Researcher: What surface does the binder cover? The target is an aminoglycoside phosphotransferase domain-containing protein from Actinoplanes cyaneus.

Target sequence: MGEIRSRLDEPDGVDIRDLAYMQAECDRLEEALANLTYELPPGPIHGDAFMGNLISGIDGPAICDFDSSCDGPREWDLVPVAVGKLRFDYAGDDYGALVGHYGFDVIAWPGFPVLRRLRELKLVTSIVPVLASRPVLQPQWRRRLETYRSRDETARWSTYVRAS

The starting design is an 83-residue minibinder: SEVFISEEELKDKIQTLNLLIAALFETPEKFTEKFTRNIAKLAILIMKLKGKEPNVKKFDKFVKEFLKNPKKFSAKDFKKLMN

Folding the sequences together gives this model.
């Protein structure tokens, strides 16, 4: 949550009403997160460290190759995959297979709406500090904010910039 | 033609790829050819988003050989395609 608030403390050309909304959403989500009950056991695997090792090209093995146990993902490690299915195109058909493999459907978990809202808010706020200085990002940002605020759970999002 | 992606959004794609790779190489018999090709597509996309030049033919060749004999390959072998 602190990372989102830091972005909102240094906005770049964001309407004051939109900024107030995103700040209030942070407050609401912090309360909701405090009340979550997790079903998967705590594990040594954290999504960001796990992902950085693979992509850095450093001697990062496959996920199960480092000395930490291969206990599998926690709920918050599965949320980016679920958001990839629900908002973007890159995980759609594969999500069901992952559910079968890991034995847990994070989308069906009662805490998922809270973690989804948090993850999506991160994706809405990620460019707030550079929004006016990069006008090409504004149409997608506006779509993300509007569909987030209206709770339009079926609207699709795209990357902020398309390769041409 | 510059591609911009937020650090957060790139991390989400990378997290997705890592979970797919782990699942595929742990129990390859449980996954389809489509699943395997989707992993390759996502890896290619991530490389492009990082400004790298993916070798699409190497990915295709890897997938074809993997599907013939999955036990011959590891997740490390797949990772080398992304170097």
């Amino acid at each position: 949550m602190g990372e989102i608030r830091s972005r909102l403390d240094e906005p770049d050309g964001v309407d004051i009403r939109d900024l107030a909304y995103m700040q209030a959403e942070c407050d609401r989500l912090e309360e909701a997160l405090a009340n979550l009950t997790y079903e998967l056991p705590p594990g040594p695997i954290h999504g960001d460290a796990f992902m950085g090792n693979l992509i850095s090209g450093i001697d990062g093995p496959a996920i199960c190759d480092f000395d930490s146990s291969c206990d599998g993902p926690r709920e918050w490690d599965l949320v980016p995959v679920a958001v990839g299915k629900l908002r973007f195109d890159y995980a759609g058909d594969d999500y069901g297979a992952l559910v079968g493999h890991y034995g847990f459907d994070v989308i069906a978990w009662p805490g998922f709406p809270v973690l989804r809202r948090l993850r999506e808010l991160k994706l809405v706020t990620s460019i707030v500090p550079v929004l006016a200085s990069r006008p090409v990002l504004q149409p997608q940002w506006r779509r993300r904010l509007e569909t987030y605020r209206s709770r339009d759970e079926t609207a699709r999002w795209s990357t902020y910039v398309r390769a041409s | 033609s510059e591609v911009f992606i937020s650090e957060e959004e790139l991390k989400d794609k990378i997290q997705t790829l890592n979970l797919l790779i782990a699942a595929l190489f742990e129990t390859p018999e449980k996954f389809t050819e489509k699943f395997t090709r989707n992993i390759a597509k996502l890896a290619i996309l991530i490389m492009k988003l990082k400004g790298k030049e993916p070798n699409v033919k190497k990915f295709d060749k890897f997938v074809k050989e993997f599907l013939k004999n999955p036990k011959k390959f590891s997740a490390k072998d797949f990772k080398k395609l992304m170097n």

Modeller: It covers a largely helical face. The binder's first helix runs from the target's basic R119, K122 and R144, across the nonpolar P80, V81 and Y90, to H101. Its second helix passes the target's acidic D93 and D94, and its N-terminal loop reaches R134 and L137. All structures and binding changes here are computed, and none is confirmed by measurement.

Researcher: The first round swaps binder F35 for lysine. Does F35K favour or disfavour complex formation?

Modeller: It is predicted to favour it, so F35K enters the baseline. In the second helix, phenylalanine lies against the target's D94 and A97. Lysine keeps those neighbours and adds D93. A polar side chain plausibly suits this acidic patch better than an aromatic ring. The binder also repositions, bringing its K30 against the target's G100 and H101, so the benefit may not be purely local.

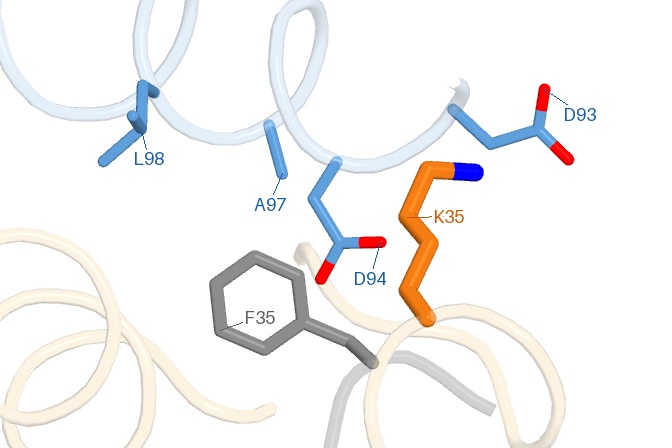
F35K beside target D93, D94 and A97, with the old side chain gray, the new one orange and target residues blue. Only one of the repeated predictions is pictured each time, with dashes for its possible hydrogen bonds; the discussion ignores those that don't recur across predictions.

Researcher: How does E9M, in the first helix, look for binding?

Modeller: Poor: predicted binding deteriorates sharply, and we keep the baseline. Glutamate forms a salt bridge with the target's R144 and touches Y160. Methionine meets the target's Y90 and T159 instead, and the binder sits differently. Leaving that arginine without an acidic partner is a likely cost.

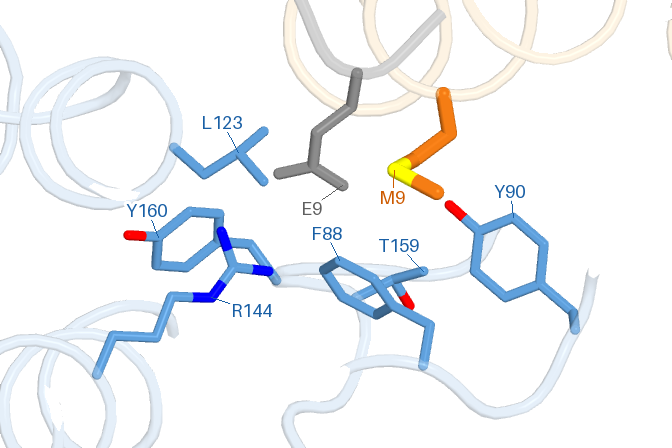
E9M with target Y90, R144, T159 and Y160.

Researcher: Does S6D/Q15H make this a better binder?

Modeller: Yes, by prediction, and both swaps are carried forward. In the N-terminal loop, serine only grazes the target's S126, whereas aspartate hydrogen-bonds to it and contacts Y160. In the first helix, histidine preserves glutamine's hydrogen bond to the target's D77 backbone and rests against D77 and P80. Both look like closer fits, but the credit cannot be divided.

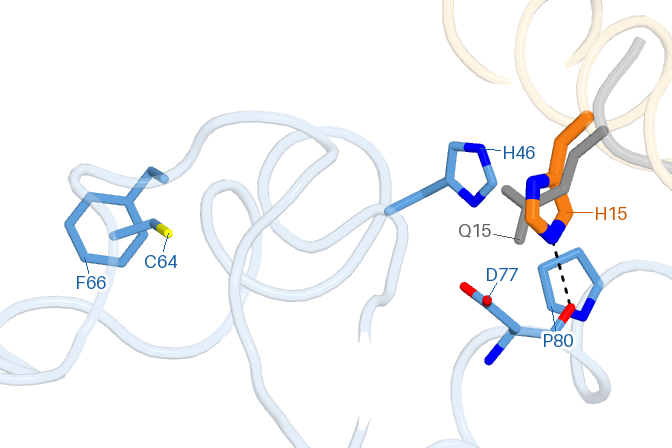
Q15H with target H46, D77 and P80.

Researcher: Would F4Y bind more weakly or more strongly than the new baseline?

Modeller: Probably neither; the predictions are roughly equal, so F4 stays. This loop residue sits among the target's I127, V130, R134 and L137. Tyrosine retains all but V130, which suggests there is room for a hydroxyl but little to gain from it.

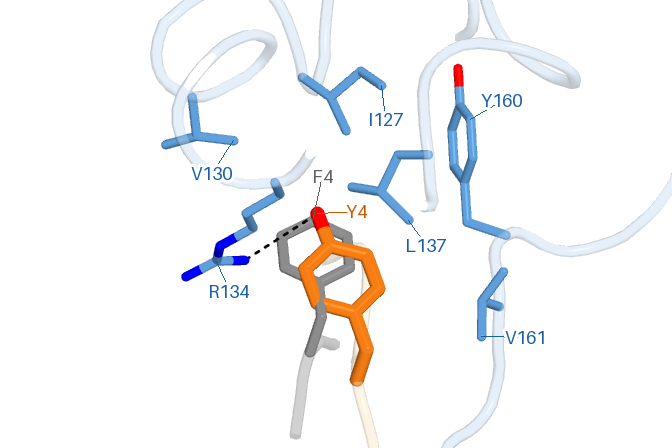
F4Y with target I127, V130, R134 and L137.

Researcher: Is E8L an improvement?

Modeller: No, predicted binding is neither better nor worse, and E8 remains. This first-helix glutamate pairs with the target's R7 and R119 but also lies near its negatively charged E3. Leucine removes attraction and repulsion alike, while touching the target's R7, K122 and S126. Those effects may cancel.

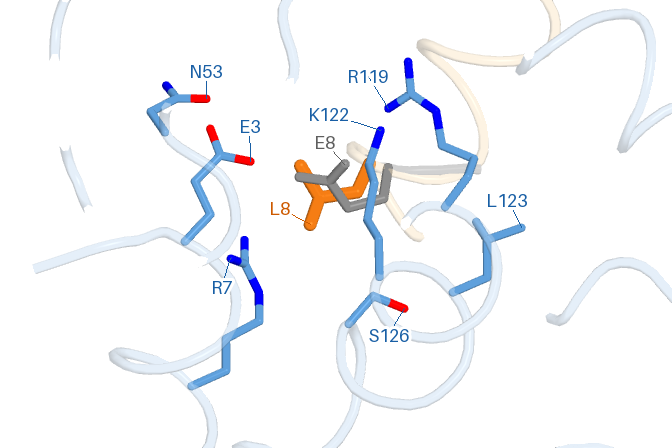
E8L with target E3, R7, R119, K122 and S126.

Researcher: Is complex formation favoured or disfavoured by D12E?

Modeller: Disfavoured in the model, so it is dropped. From the first helix, aspartate contacts the target's P80 and forms a salt bridge with R119. Glutamate still touches both and reaches L123, but the salt bridge disappears. The extra methylene seems to misplace the carboxylate, so the same charge is not enough.

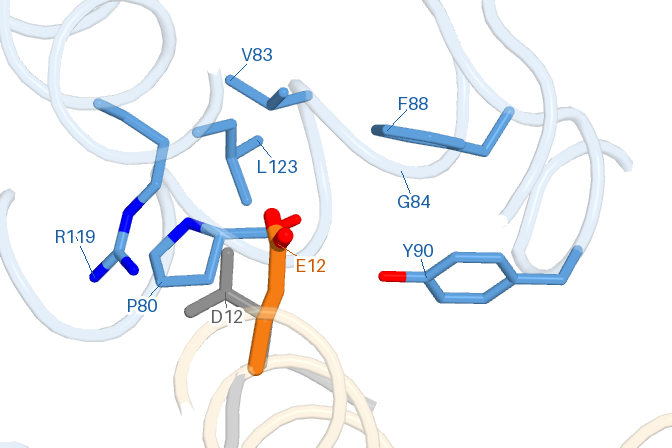
D12E with target P80, R119 and L123.

Researcher: How does L49F look, over in the second helix?

Modeller: Unremarkable, with predicted binding unchanged, and it is not kept. Leucine's link to the target is a backbone hydrogen bond with R162. Phenylalanine exchanges that for contact with T159, in the same C-terminal loop of the target, apparently an even trade.

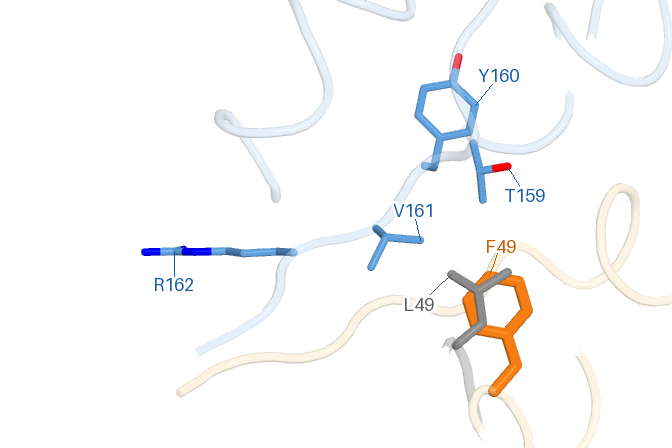
L49F with target T159 and R162.

Researcher: Does L20A/L49S give a better binder?

Modeller: No, it is expected to be no different, and the baseline stands. L20, in the first helix, leans against the target's D94 and L98, while alanine only just reaches L98. Serine at 49 has no lasting target contact. Meanwhile binder L19 gains contact with the target's P73 and a backbone hydrogen bond to Y102, which may offset the losses.

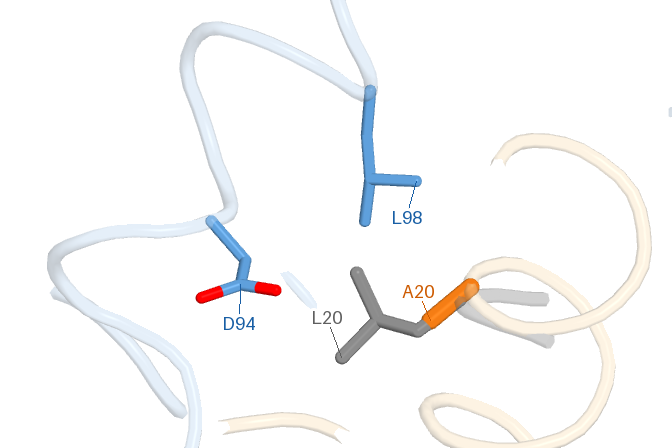
L20A with target D94 and L98.

Researcher: Would T16L/K48E bind more weakly or more strongly?

Modeller: Much more weakly, the model suggests, so neither is adopted. T16, midway along the first helix, fits against the target's V81 and Y90. Leucine holds only V81, and binder K13 loses the target's Y90 and T159. In the second helix, K48 merely brushes the target's R162, and glutamate makes no stable contact. I suspect leucine is too bulky for this central spot, though the pairing leaves that unproven.

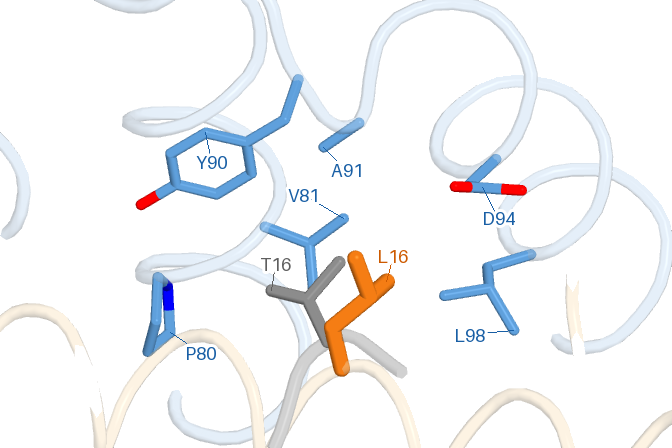
T16L with target V81 and Y90.

Researcher: Does V3E represent an improvement?

Modeller: No, computed binding is about level, and valine stays. Both side chains lie against the target's R162 from the binder's N-terminal loop. Glutamate adds a backbone hydrogen bond but no salt bridge, and this peripheral contact seems to count for little.

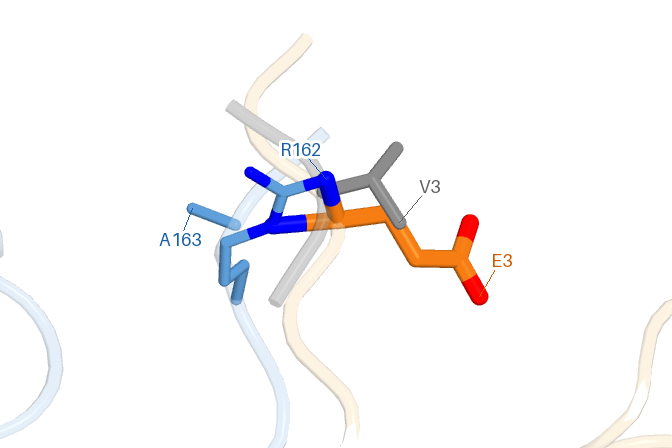
V3E with target R162 and A163.

Researcher: Does F4D/K50E favour or disfavour the complex?

Modeller: Neither; predicted formation is unaffected, so the baseline holds. Aspartate gives up the ring's contacts with the target's I127, V130 and L137 for a salt bridge with R134. At binder position 50, in the second helix, a faint contact with the target's R162 vanishes. Charge pairing may substitute for nonpolar contact at position 4, although the second swap blurs the comparison.

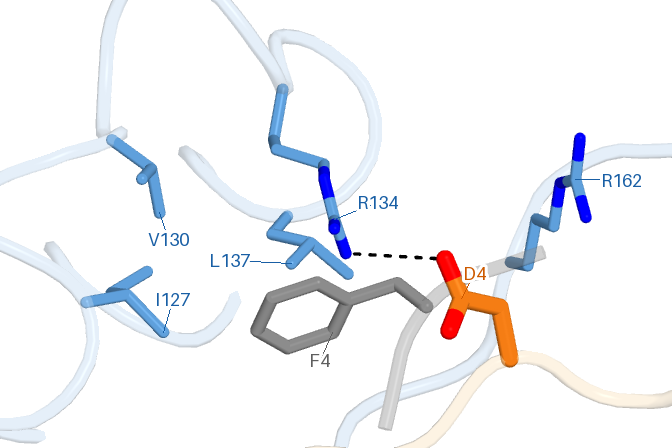
F4D with target I127, V130, R134 and L137.

Researcher: How does K48A look on its own?

Modeller: Unremarkable: binding is predicted to hold steady, and K48 is retained. Alanine loses the marginal contact with the target's R162, so the lysine appears dispensable. That points further towards T16L as the problem in T16L/K48E, though alanine does not test a negative charge here.

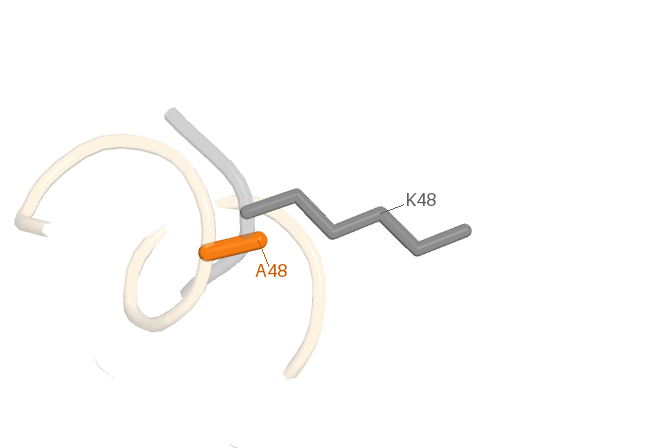
K48A, with no target residue close enough to be drawn.

Researcher: Does D6S/L42Q make the binder better?

Modeller: No, a far worse one by prediction, and both swaps are discarded. Returning to serine removes the hydrogen bond to the target's S126 and the contact with Y160. In the second helix, glutamine loses leucine's nonpolar contact with the target's Y90. The binder also moves, and its F4 leaves the target's I127 and R134. Weakening separate anchors together could explain this, but neither swap can be blamed alone.

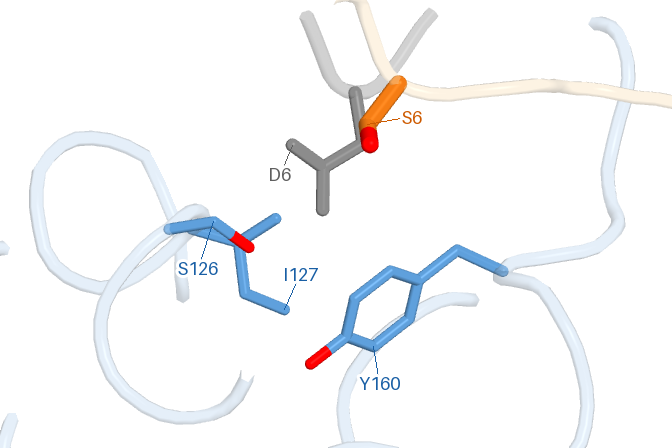
D6S with target S126, I127 and Y160.

Researcher: Would K35T be weaker or stronger than the baseline?

Modeller: Stronger, according to the model, and threonine joins the baseline. It stays against the target's D93 and D94 while letting go of A97. Elsewhere, binder D12 gains a salt bridge with the target's K122, and binder E8 loses its own with R119. Positive charge is evidently not required at 35. A compact polar residue may seat more easily, but the contacts do not fully explain the gain.

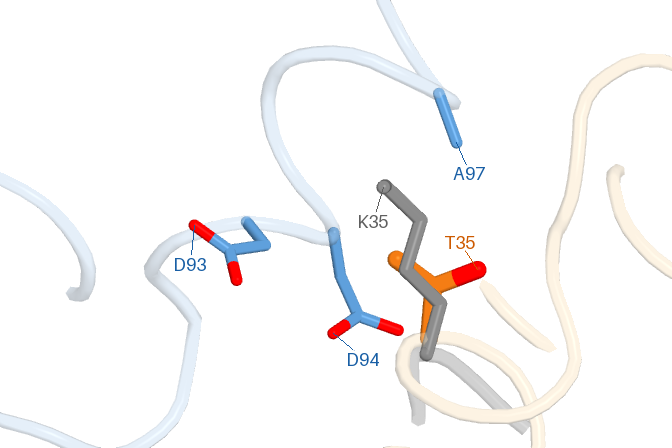
K35T with target D93, D94 and A97.

Researcher: On this baseline, is E9M an improvement?

Modeller: No, this time predicted binding is neither better nor worse, and E9 stays. Glutamate's salt bridge with the target's R144 goes again, along with its hydrogen bond to the Y160 backbone, and methionine settles against F88 and Y90. Now, however, binder D6 leaves the target's S126 and pairs with R144. Position 6 was serine in the earlier attempt, so this backup acid may explain the milder result.

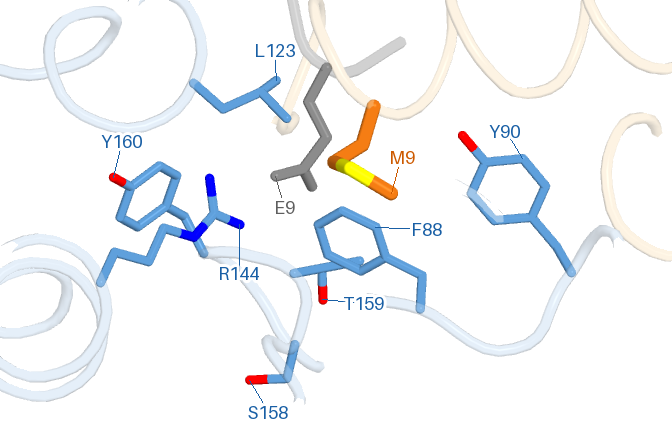
E9M with target F88, Y90, R144 and Y160.

Researcher: Is complex formation favoured or disfavoured by D6N?

Modeller: Neither, as modelled, so aspartate remains. Asparagine keeps the contact with the target's Y160 but loses the hydrogen bond to S126. With binder E9 present, neither that bond nor the charge at position 6 appears essential.

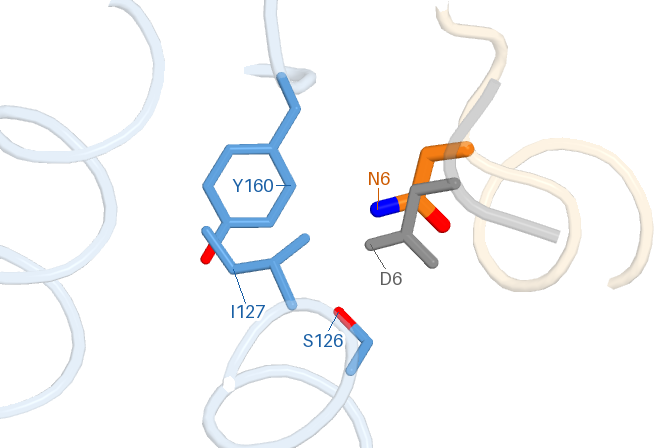
D6N with target S126, I127 and Y160.

Researcher: Which design comes out best overall?

Modeller: The one carrying S6D/Q15H/F35T relative to the start. It is predicted to bind far better than the starting design, with a confidently modelled interface.

Its sequence is: SEVFIDEEELKDKIHTLNLLIAALFETPEKFTEKTTRNIAKLAILIMKLKGKEPNVKKFDKFVKEFLKNPKKFSAKDFKKLMN

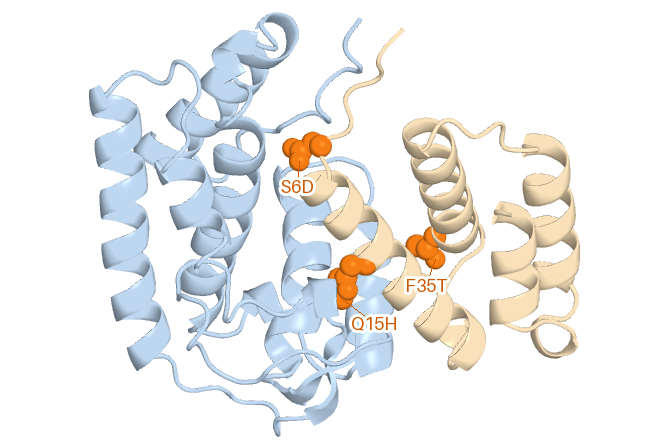
The final complex, with the target pale blue, the binder pale orange and side chains that differ from the start as orange spheres.

Researcher: So what does this target want from a binder?

Modeller: The predictions favour a first helix that brings acids to the target's basic residues: a short aspartate at binder position 12 for R119 and K122, and glutamate at 9 for R144. In the middle, they favour keeping binder T16 and L42 against the target's Y90, and H15 against D77 and P80, though these were changed only in pairs. Position 35 does best with a small polar side chain beside the target's D93 and D94, and position 6 takes aspartate or asparagine against Y160.

Binder E26 and T27 hydrogen-bond to the target's H101, but their importance is untested. Binder positions 3, 4, 8, 20 and 48 to 50 tolerate the swaps tried. The predictions argue against lengthening D12, restoring phenylalanine at 35 or leaving the target's R144 without an acid, and, less certainly, against added bulk at 16 or a polar residue at 42.